Substitutions in a nanobody against an Immunity protein 35 domain

The target was an Immunity protein 35 domain-containing protein from Chryseobacterium.

Target sequence: MLSENEIINVAKTYLAAIEKKVGEPLILPQELMIKKKYGIYFIYHSKKYWETKDWEEKLLGNAPFLVESKSGKIIEFGTSRGIDFYIEEYEAGRLPDMPRLSDFQ

Starting nanobody, numbered sequentially along the chain: QVQLVQSGGGLVQAGGSLRLSCAASVRISSLIEMGWYRQAPGKQRELVADITRNGTTDYADSGKGRFTISRDNAKNTVYLQMNRLKPEDTAVYYCHADDGNGNTPFAWGQGTQVTVSS

All structures and rankings here were computed predictions of the interface, and none was tested by experiment.

1. With Ser29→Asp/Ser30→Thr/Asp50→Asn/Asn103→His, the design ranked better than the starting nanobody and became the parent sequence. In CDR3, Asn103 had only grazed target Leu60 and Thr79, whereas His103 formed a backbone-to-backbone hydrogen bond with Thr79. In CDR1, Thr30 kept serine's contact with target Asp84, and Asp29 had no lasting partner. Asn50 in CDR2 gave up a salt bridge to target Lys53. The new backbone pairing may have outweighed that loss, but no substitution was tested alone.

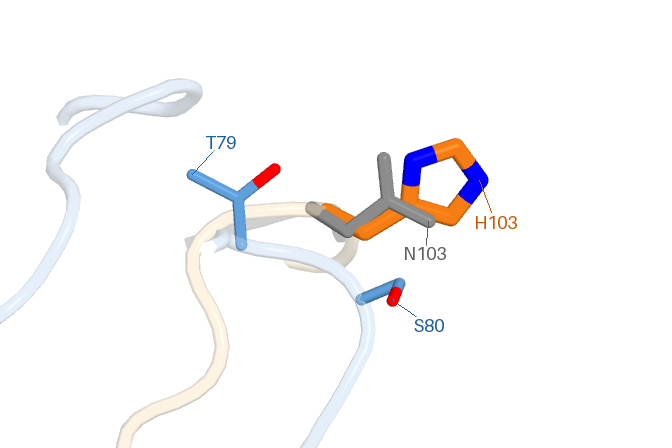
Asn103→His near target Thr79 and Ser80, with the old side chain gray, the new one orange and target residues blue. Here and below, any dashes link polar atoms that lie close in one sampled model; the text follows the consensus of the predictions, so the two can differ.

2. Thr30→Glu/Asp58→Asn/Asp99→Leu/Asn101→Gly ranked far worse than the parent sequence, and the complex could not be modelled reliably. In the parent, binder Asp58 had formed a salt bridge with target Lys53, while binder Asp99 and Asn101 lay along target Arg81 to Ile83. Glu30 also brought a negative charge to a position facing target Asp84. Repulsion, the lost charge pair or a disturbed CDR3 could each have contributed.

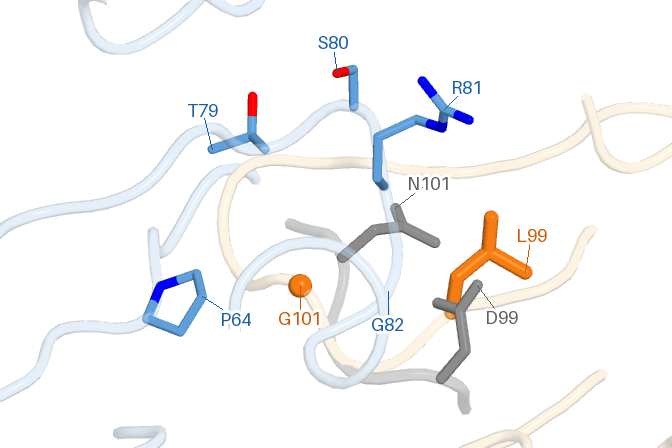
Asn101→Gly and Asp99→Leu with target Pro64 and Thr79 to Gly82.

3. The CDR2 pair Asn50→Leu/Asp58→Asn ranked worse. Leu50 rested against target Lys53, but Asn58 lost the salt bridge to that lysine. Other contacts shifted in both directions, with losses including the hydrogen bond from the binder's Pro105 backbone to target Lys58. Nonpolar contact seemed a poor exchange for a complementary charge, although the substitutions were not separated.

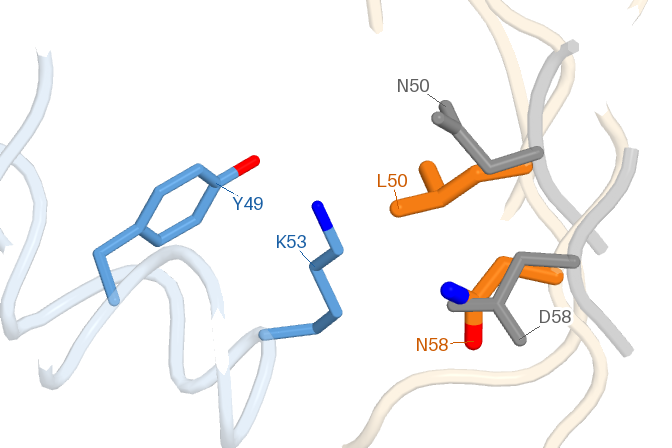
Asn50→Leu/Asp58→Asn beside target Tyr49 and Lys53.

4. Gly102→His, in CDR3, ranked worse. Histidine preserved glycine's backbone hydrogen bonds with target Gly61 and Thr79, lay against those residues and Asn62, and added a hydrogen bond to Asn62. These richer contacts did not explain the decline. One possibility was that shielding the polar ring from water cost more than its contacts repaid.

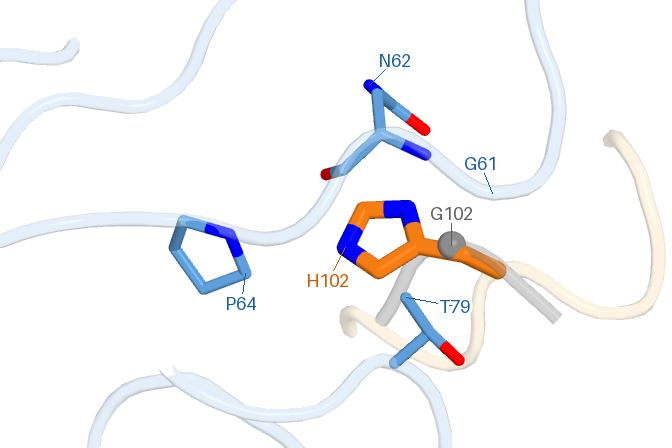
Gly102→His among target Gly61, Asn62, Pro64 and Thr79.

5. At the same position, Gly102→Glu ranked far worse. No dependable binding arrangement emerged. Because the binder's glycine had paired with the backbone of target Gly61 and Thr79, glutamate may have forced a negative charge close to carbonyl oxygens, with little to compensate it.

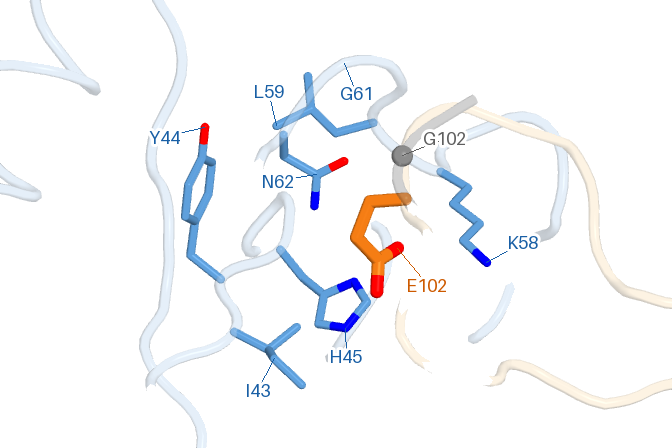
Gly102→Glu with target residues including His45, Lys58, Gly61 and Asn62.

6. The design carrying Asn54→Ala/Asp58→Glu/Gly100→Trp/His103→Ser ranked far worse, and its placement on the target was uncertain. The substitutions altered the binder residues that met target Glu31 (Asn54), Lys53 (Asp58) and Thr79 (His103), and put a bulky ring where a flexible glycine had skimmed target Pro64 and Arg81. Their separate effects could not be read from this design.

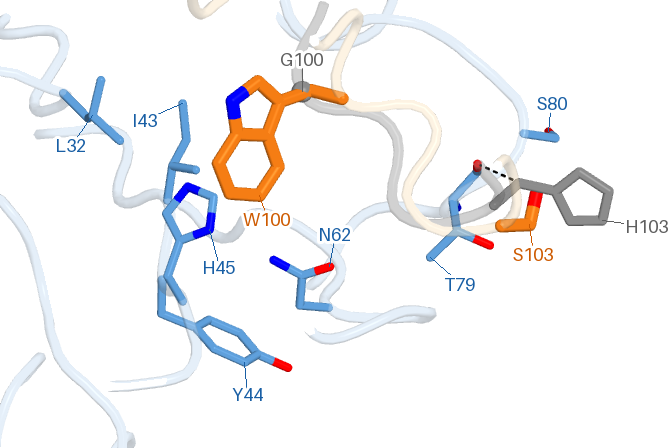
Gly100→Trp and His103→Ser with target residues including Ile43, Asn62, Thr79 and Ser80.

7. Thr30→Trp ranked worse than the parent sequence. Both the old and the new CDR1 side chain sat against target Asp84, so the much larger indole found no additional partner. An acidic patch probably offered little reward for so much nonpolar surface.

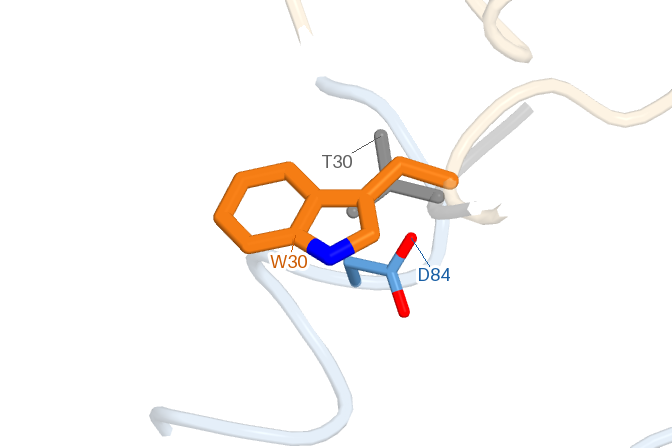
Thr30→Trp next to target Asp84.

8. Together, Thr52→Ser/Asn54→Asp ranked far worse and gave no trustworthy model of the complex. In the parent's CDR2, Thr52 had contacted target Glu31 and Leu32, and Asn54 had also leaned on Glu31. Though conservative in shape, the changes removed a methyl group and placed an acid beside an acid, either of which might have unsettled this patch.

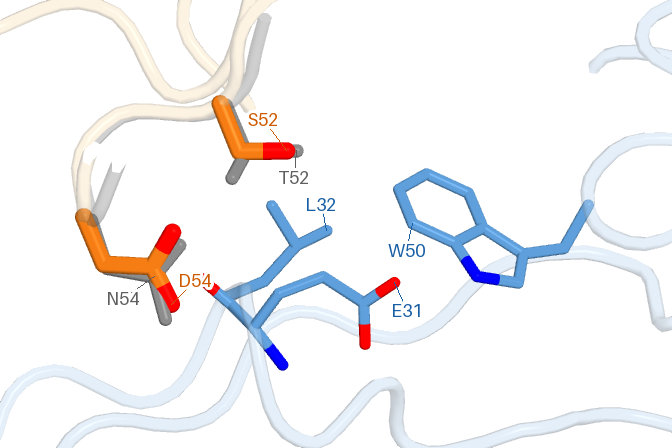
Thr52→Ser/Asn54→Asp laid onto the parent's pose, near target Glu31, Leu32 and Trp50.

9. On its own, Asn54→Ala ranked far worse. Alanine scarcely reached target Glu31, against which asparagine had rested, and over in CDR3 binder Gly102 lost its backbone hydrogen bond with target Thr79. The amide side chain therefore appeared to help seat the nanobody as a whole. This substitution could have accounted for much of the decline in design 6.

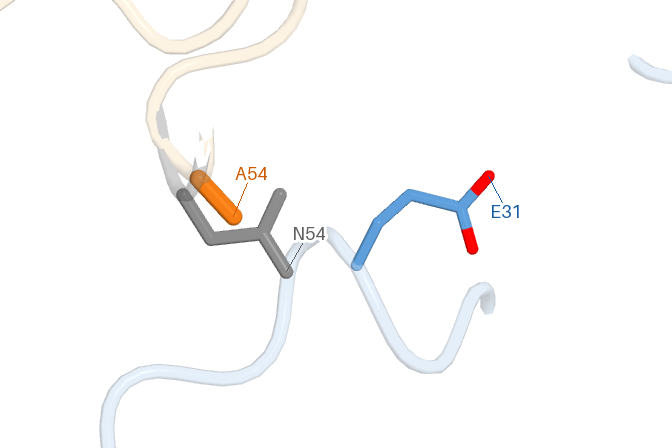
Asn54→Ala beside target Glu31.

10. Gly102→Leu ranked better and was carried into the parent sequence. Leucine kept the backbone hydrogen bonds with target Gly61 and Thr79 and settled against both residues and Asn62, while binder His103 gained a hydrogen bond to Thr79. Histidine at 102 had touched the same residues yet ranked worse, so filling the space was not enough. A flexible, uncharged side chain probably fitted between these target loops more easily than a rigid ring or an acid.

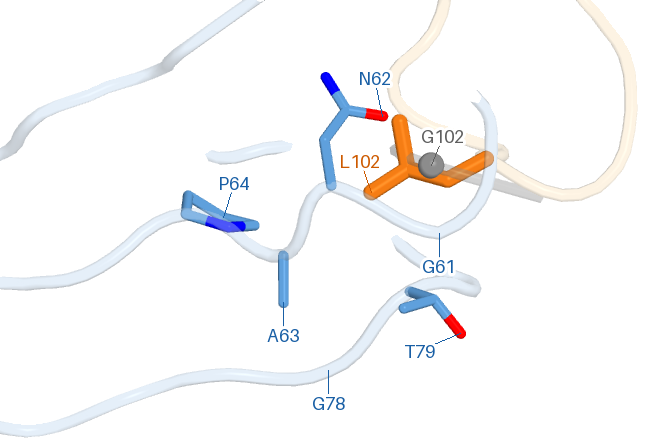
Gly102→Leu among target Gly61 to Pro64, Gly78 and Thr79.

11. Asp58→His ranked better, giving a new parent sequence. By this stage binder Asp58 made only glancing contact with target Lys53, so there was no steady salt bridge to sacrifice. Histidine lay against that lysine and hydrogen-bonded to target Glu31, and binder Thr52 gained its own hydrogen bond to Glu31, though it lost contact with target Trp50. Unlike a carboxylate, an imidazole can donate a hydrogen bond to glutamate, which plausibly explained the gain.

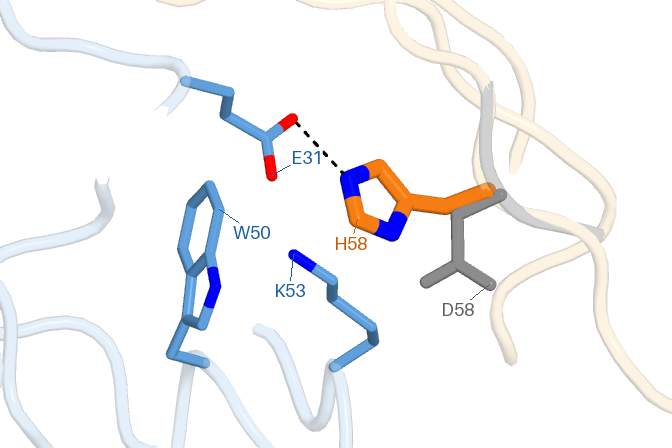
Asp58→His with target Glu31, Trp50 and Lys53.

12. Arg53→Phe/Gly100→Pro/Asn101→Gln/Pro105→Tyr ranked far worse, leaving the binding geometry unresolved. Phenylalanine could not reproduce the salt bridge from binder Arg53 to target Asp84. Binder Pro105 had nestled against target Trp55, Lys58 and Leu60, and removing one proline while adding another may also have reshaped CDR3. No single cause was isolated.

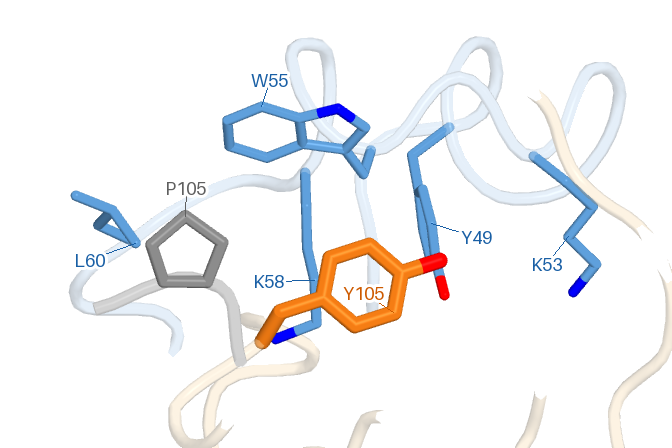
Pro105→Tyr laid onto the parent's pose, near target Tyr49, Lys53, Trp55, Lys58 and Leu60.

13. With Asp98→Leu/Phe106→Ser, the design ranked far worse and could not be placed with confidence. Binder Asp98 had paired with the charge of target Lys58, while binder Phe106 had fitted against target Tyr49, Trp55 and Lys58. Removing both the acid and the aromatic ring probably deprived this patch of support, though their shares remained unknown.

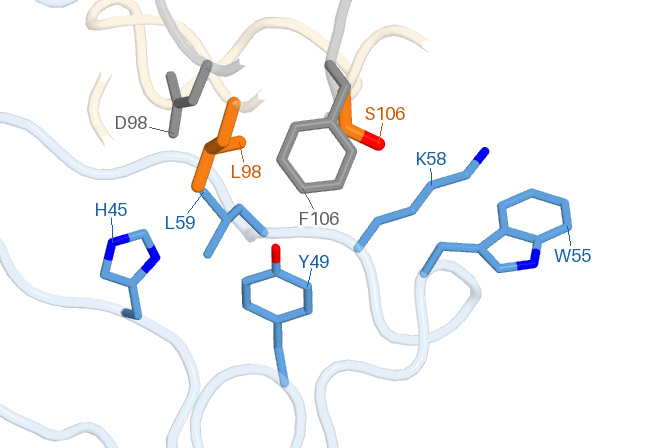
Asp98→Leu/Phe106→Ser with target His45, Tyr49, Trp55, Lys58 and Leu59.

14. His58→Lys ranked far worse. The new lysine still touched target Lys53, but it hydrogen-bonded to the backbone of target Trp50 and Glu51 instead of to Glu31. Binder Thr52 also lost its hydrogen bond to Glu31, and a new salt bridge from binder Glu33 to target Lys53 did not rescue the design. The likely costs were the broken network around Glu31 and a positive charge beside another lysine.

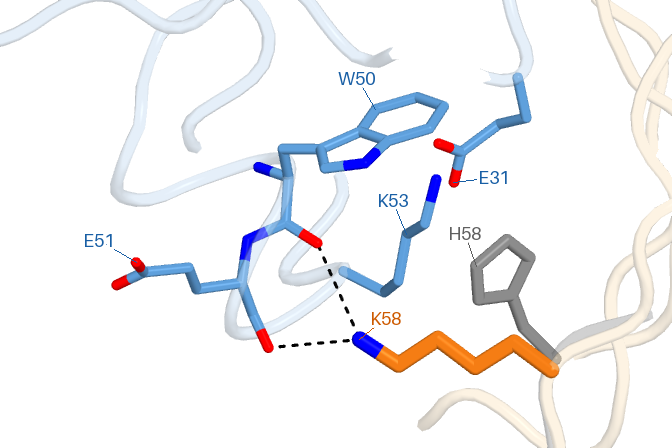
His58→Lys near target Glu31, Trp50, Glu51 and Lys53.

15. Asn50→Asp/Asp99→Gln, which restored the starting residue at 50, ranked worse. Binder Asp50 and Glu33 both formed salt bridges with target Lys53, and Gln99, like the aspartate before it, only brushed target Gly82. However, CDR3 lost hydrogen bonds to target Gly61 and Thr79, and binder Pro105 parted from target Trp55. Gains around the lysine apparently failed to offset a looser CDR3, for which either substitution could have been responsible.

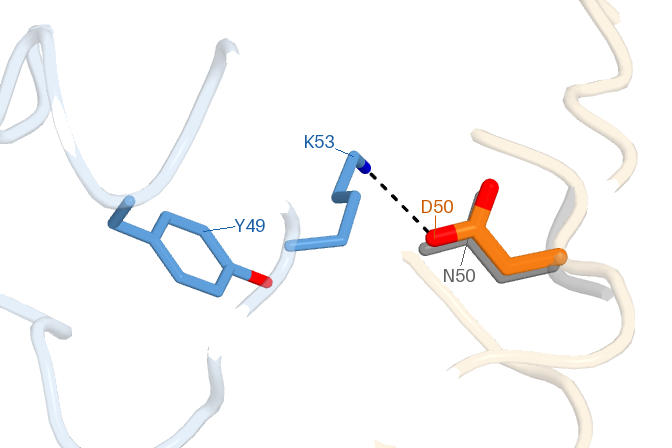
Asn50→Asp beside target Tyr49 and Lys53.

16. The charge reversal Asp29→Lys ranked far worse. Binder Asp29 had been in marginal contact with target Asp84, and lysine found no persistent partner, so direct contacts did not account for so large a drop. An effect on CDR1 shape or longer-range electrostatics was possible.

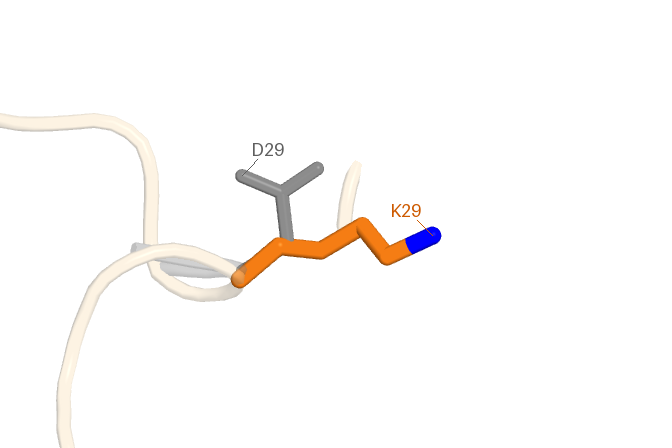
Asp29→Lys, with no target residue close enough to be drawn.

17. Ile32→Met/Asn54→Tyr/Leu102→Ile/Thr104→Ser ranked far worse, with no reliable pose to inspect. Binder Ile32 had met target Leu32 and Ile43, while binder Thr104 had hardly engaged the target. Replacing Asn54, which hydrogen-bonded to the backbone of target Glu31, was a reasonable suspect after design 9. Branching closer to the backbone at binder position 102 might also have hindered its pairing with target Gly61 and Thr79.

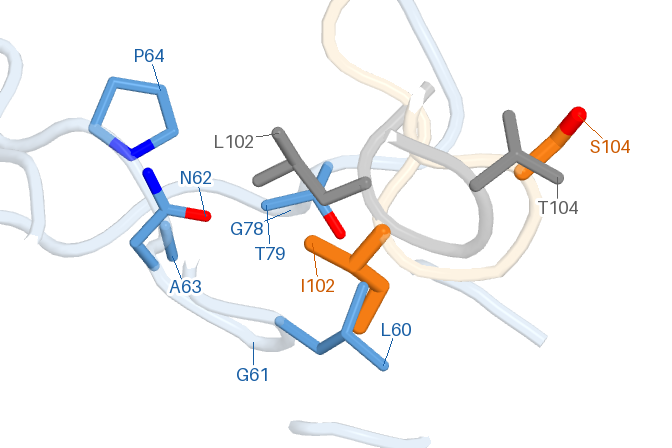
Leu102→Ile and Thr104→Ser with target Leu60 to Pro64, Gly78 and Thr79.

18. The combination Glu33→Arg/Thr56→Ile/Leu102→Arg/Phe106→Thr ranked far worse and yielded no convincing complex. Binder Glu33 had hydrogen-bonded to target Tyr49, and binder Thr56 had touched target Glu31. The design also lost the Phe106 ring, as in design 13, and put a charge at 102, as in design 5. Any of these changes could have mattered.

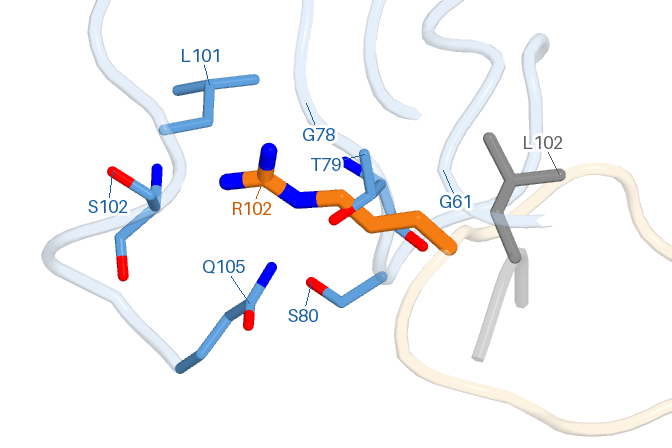
Leu102→Arg laid onto the parent's pose, with target residues including Gly61, Gly78, Thr79 and Ser80.

19. Ile32→Leu/Leu102→Ser ranked better, and both substitutions were kept. Binder Ser102 retained the backbone pairing with target Gly61 and Thr79, and its hydroxyl added hydrogen bonds to the backbone of Gly61, Asn62 and Thr79. Binder Leu32 stayed against target Ile43 but no longer met target Leu32. Elsewhere, binder Glu33 and Asn101 gained contact with target Trp50 and Ser80, respectively. A small hydroxyl seemed well matched to a site lined by backbone groups, although the change at 32 may have shared the credit.

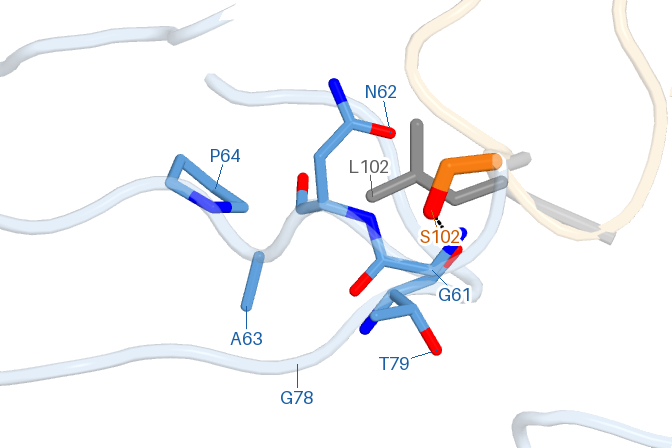
Leu102→Ser among target Gly61 to Pro64, Gly78 and Thr79.

Design 19 was the best overall. It ranked far better than the starting nanobody, had a confidently predicted interface, and carried Ser29→Asp/Ser30→Thr/Ile32→Leu/Asp50→Asn/Asp58→His/Gly102→Ser/Asn103→His.

Final sequence: QVQLVQSGGGLVQAGGSLRLSCAASVRIDTLLEMGWYRQAPGKQRELVANITRNGTTHYADSGKGRFTISRDNAKNTVYLQMNRLKPEDTAVYYCHADDGNSHTPFAWGQGTQVTVSS

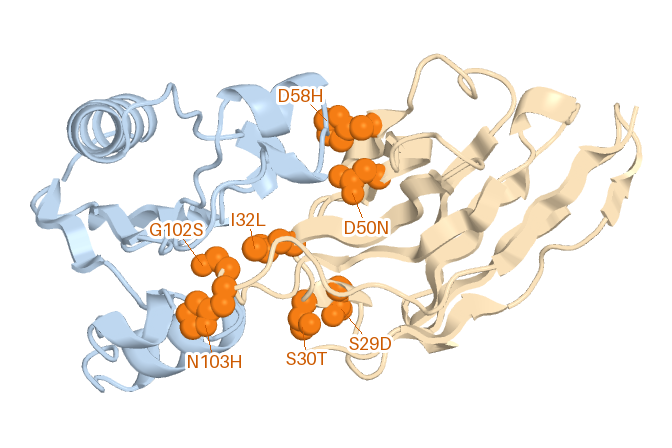
The whole final complex, with the target pale blue, the binder pale orange and side chains that differ from the start as orange spheres.

Against this target, the predictions favored a CDR3 that paired with the backbone of target Gly61 and Thr79. Binder position 102 did best with an uncharged, non-aromatic side chain: leucine helped on its own, and serine ranked better still in company with binder Leu32. Binder His103 supported the same patch at target Thr79. In CDR2, the favored arrangement surrounded target Glu31 with the polar side chains of Thr52, Asn54, Thr56 and His58, and single substitutions gave the clearest support to Asn54 and His58.

The best modelled interface also kept the rings of binder Tyr37, Pro105, Phe106 and Trp108 around target Trp55, an aliphatic residue at binder position 32 against target Ile43, and a hydrogen bond from binder Glu33 to target Tyr49. Salt bridges joined binder Arg53 to target Asp84 and binder Asp98 to target Lys58. None of these positions was varied alone, so their individual importance was less certain.

The predictions disfavored lysine at binder positions 29 and 58, tryptophan at 30, alanine at 54, and histidine or glutamate at 102. Extra contacts with target Lys53 did not pay when CDR3 or the Glu31 network lost contacts in the same design, and the best-ranked design kept both patches engaged.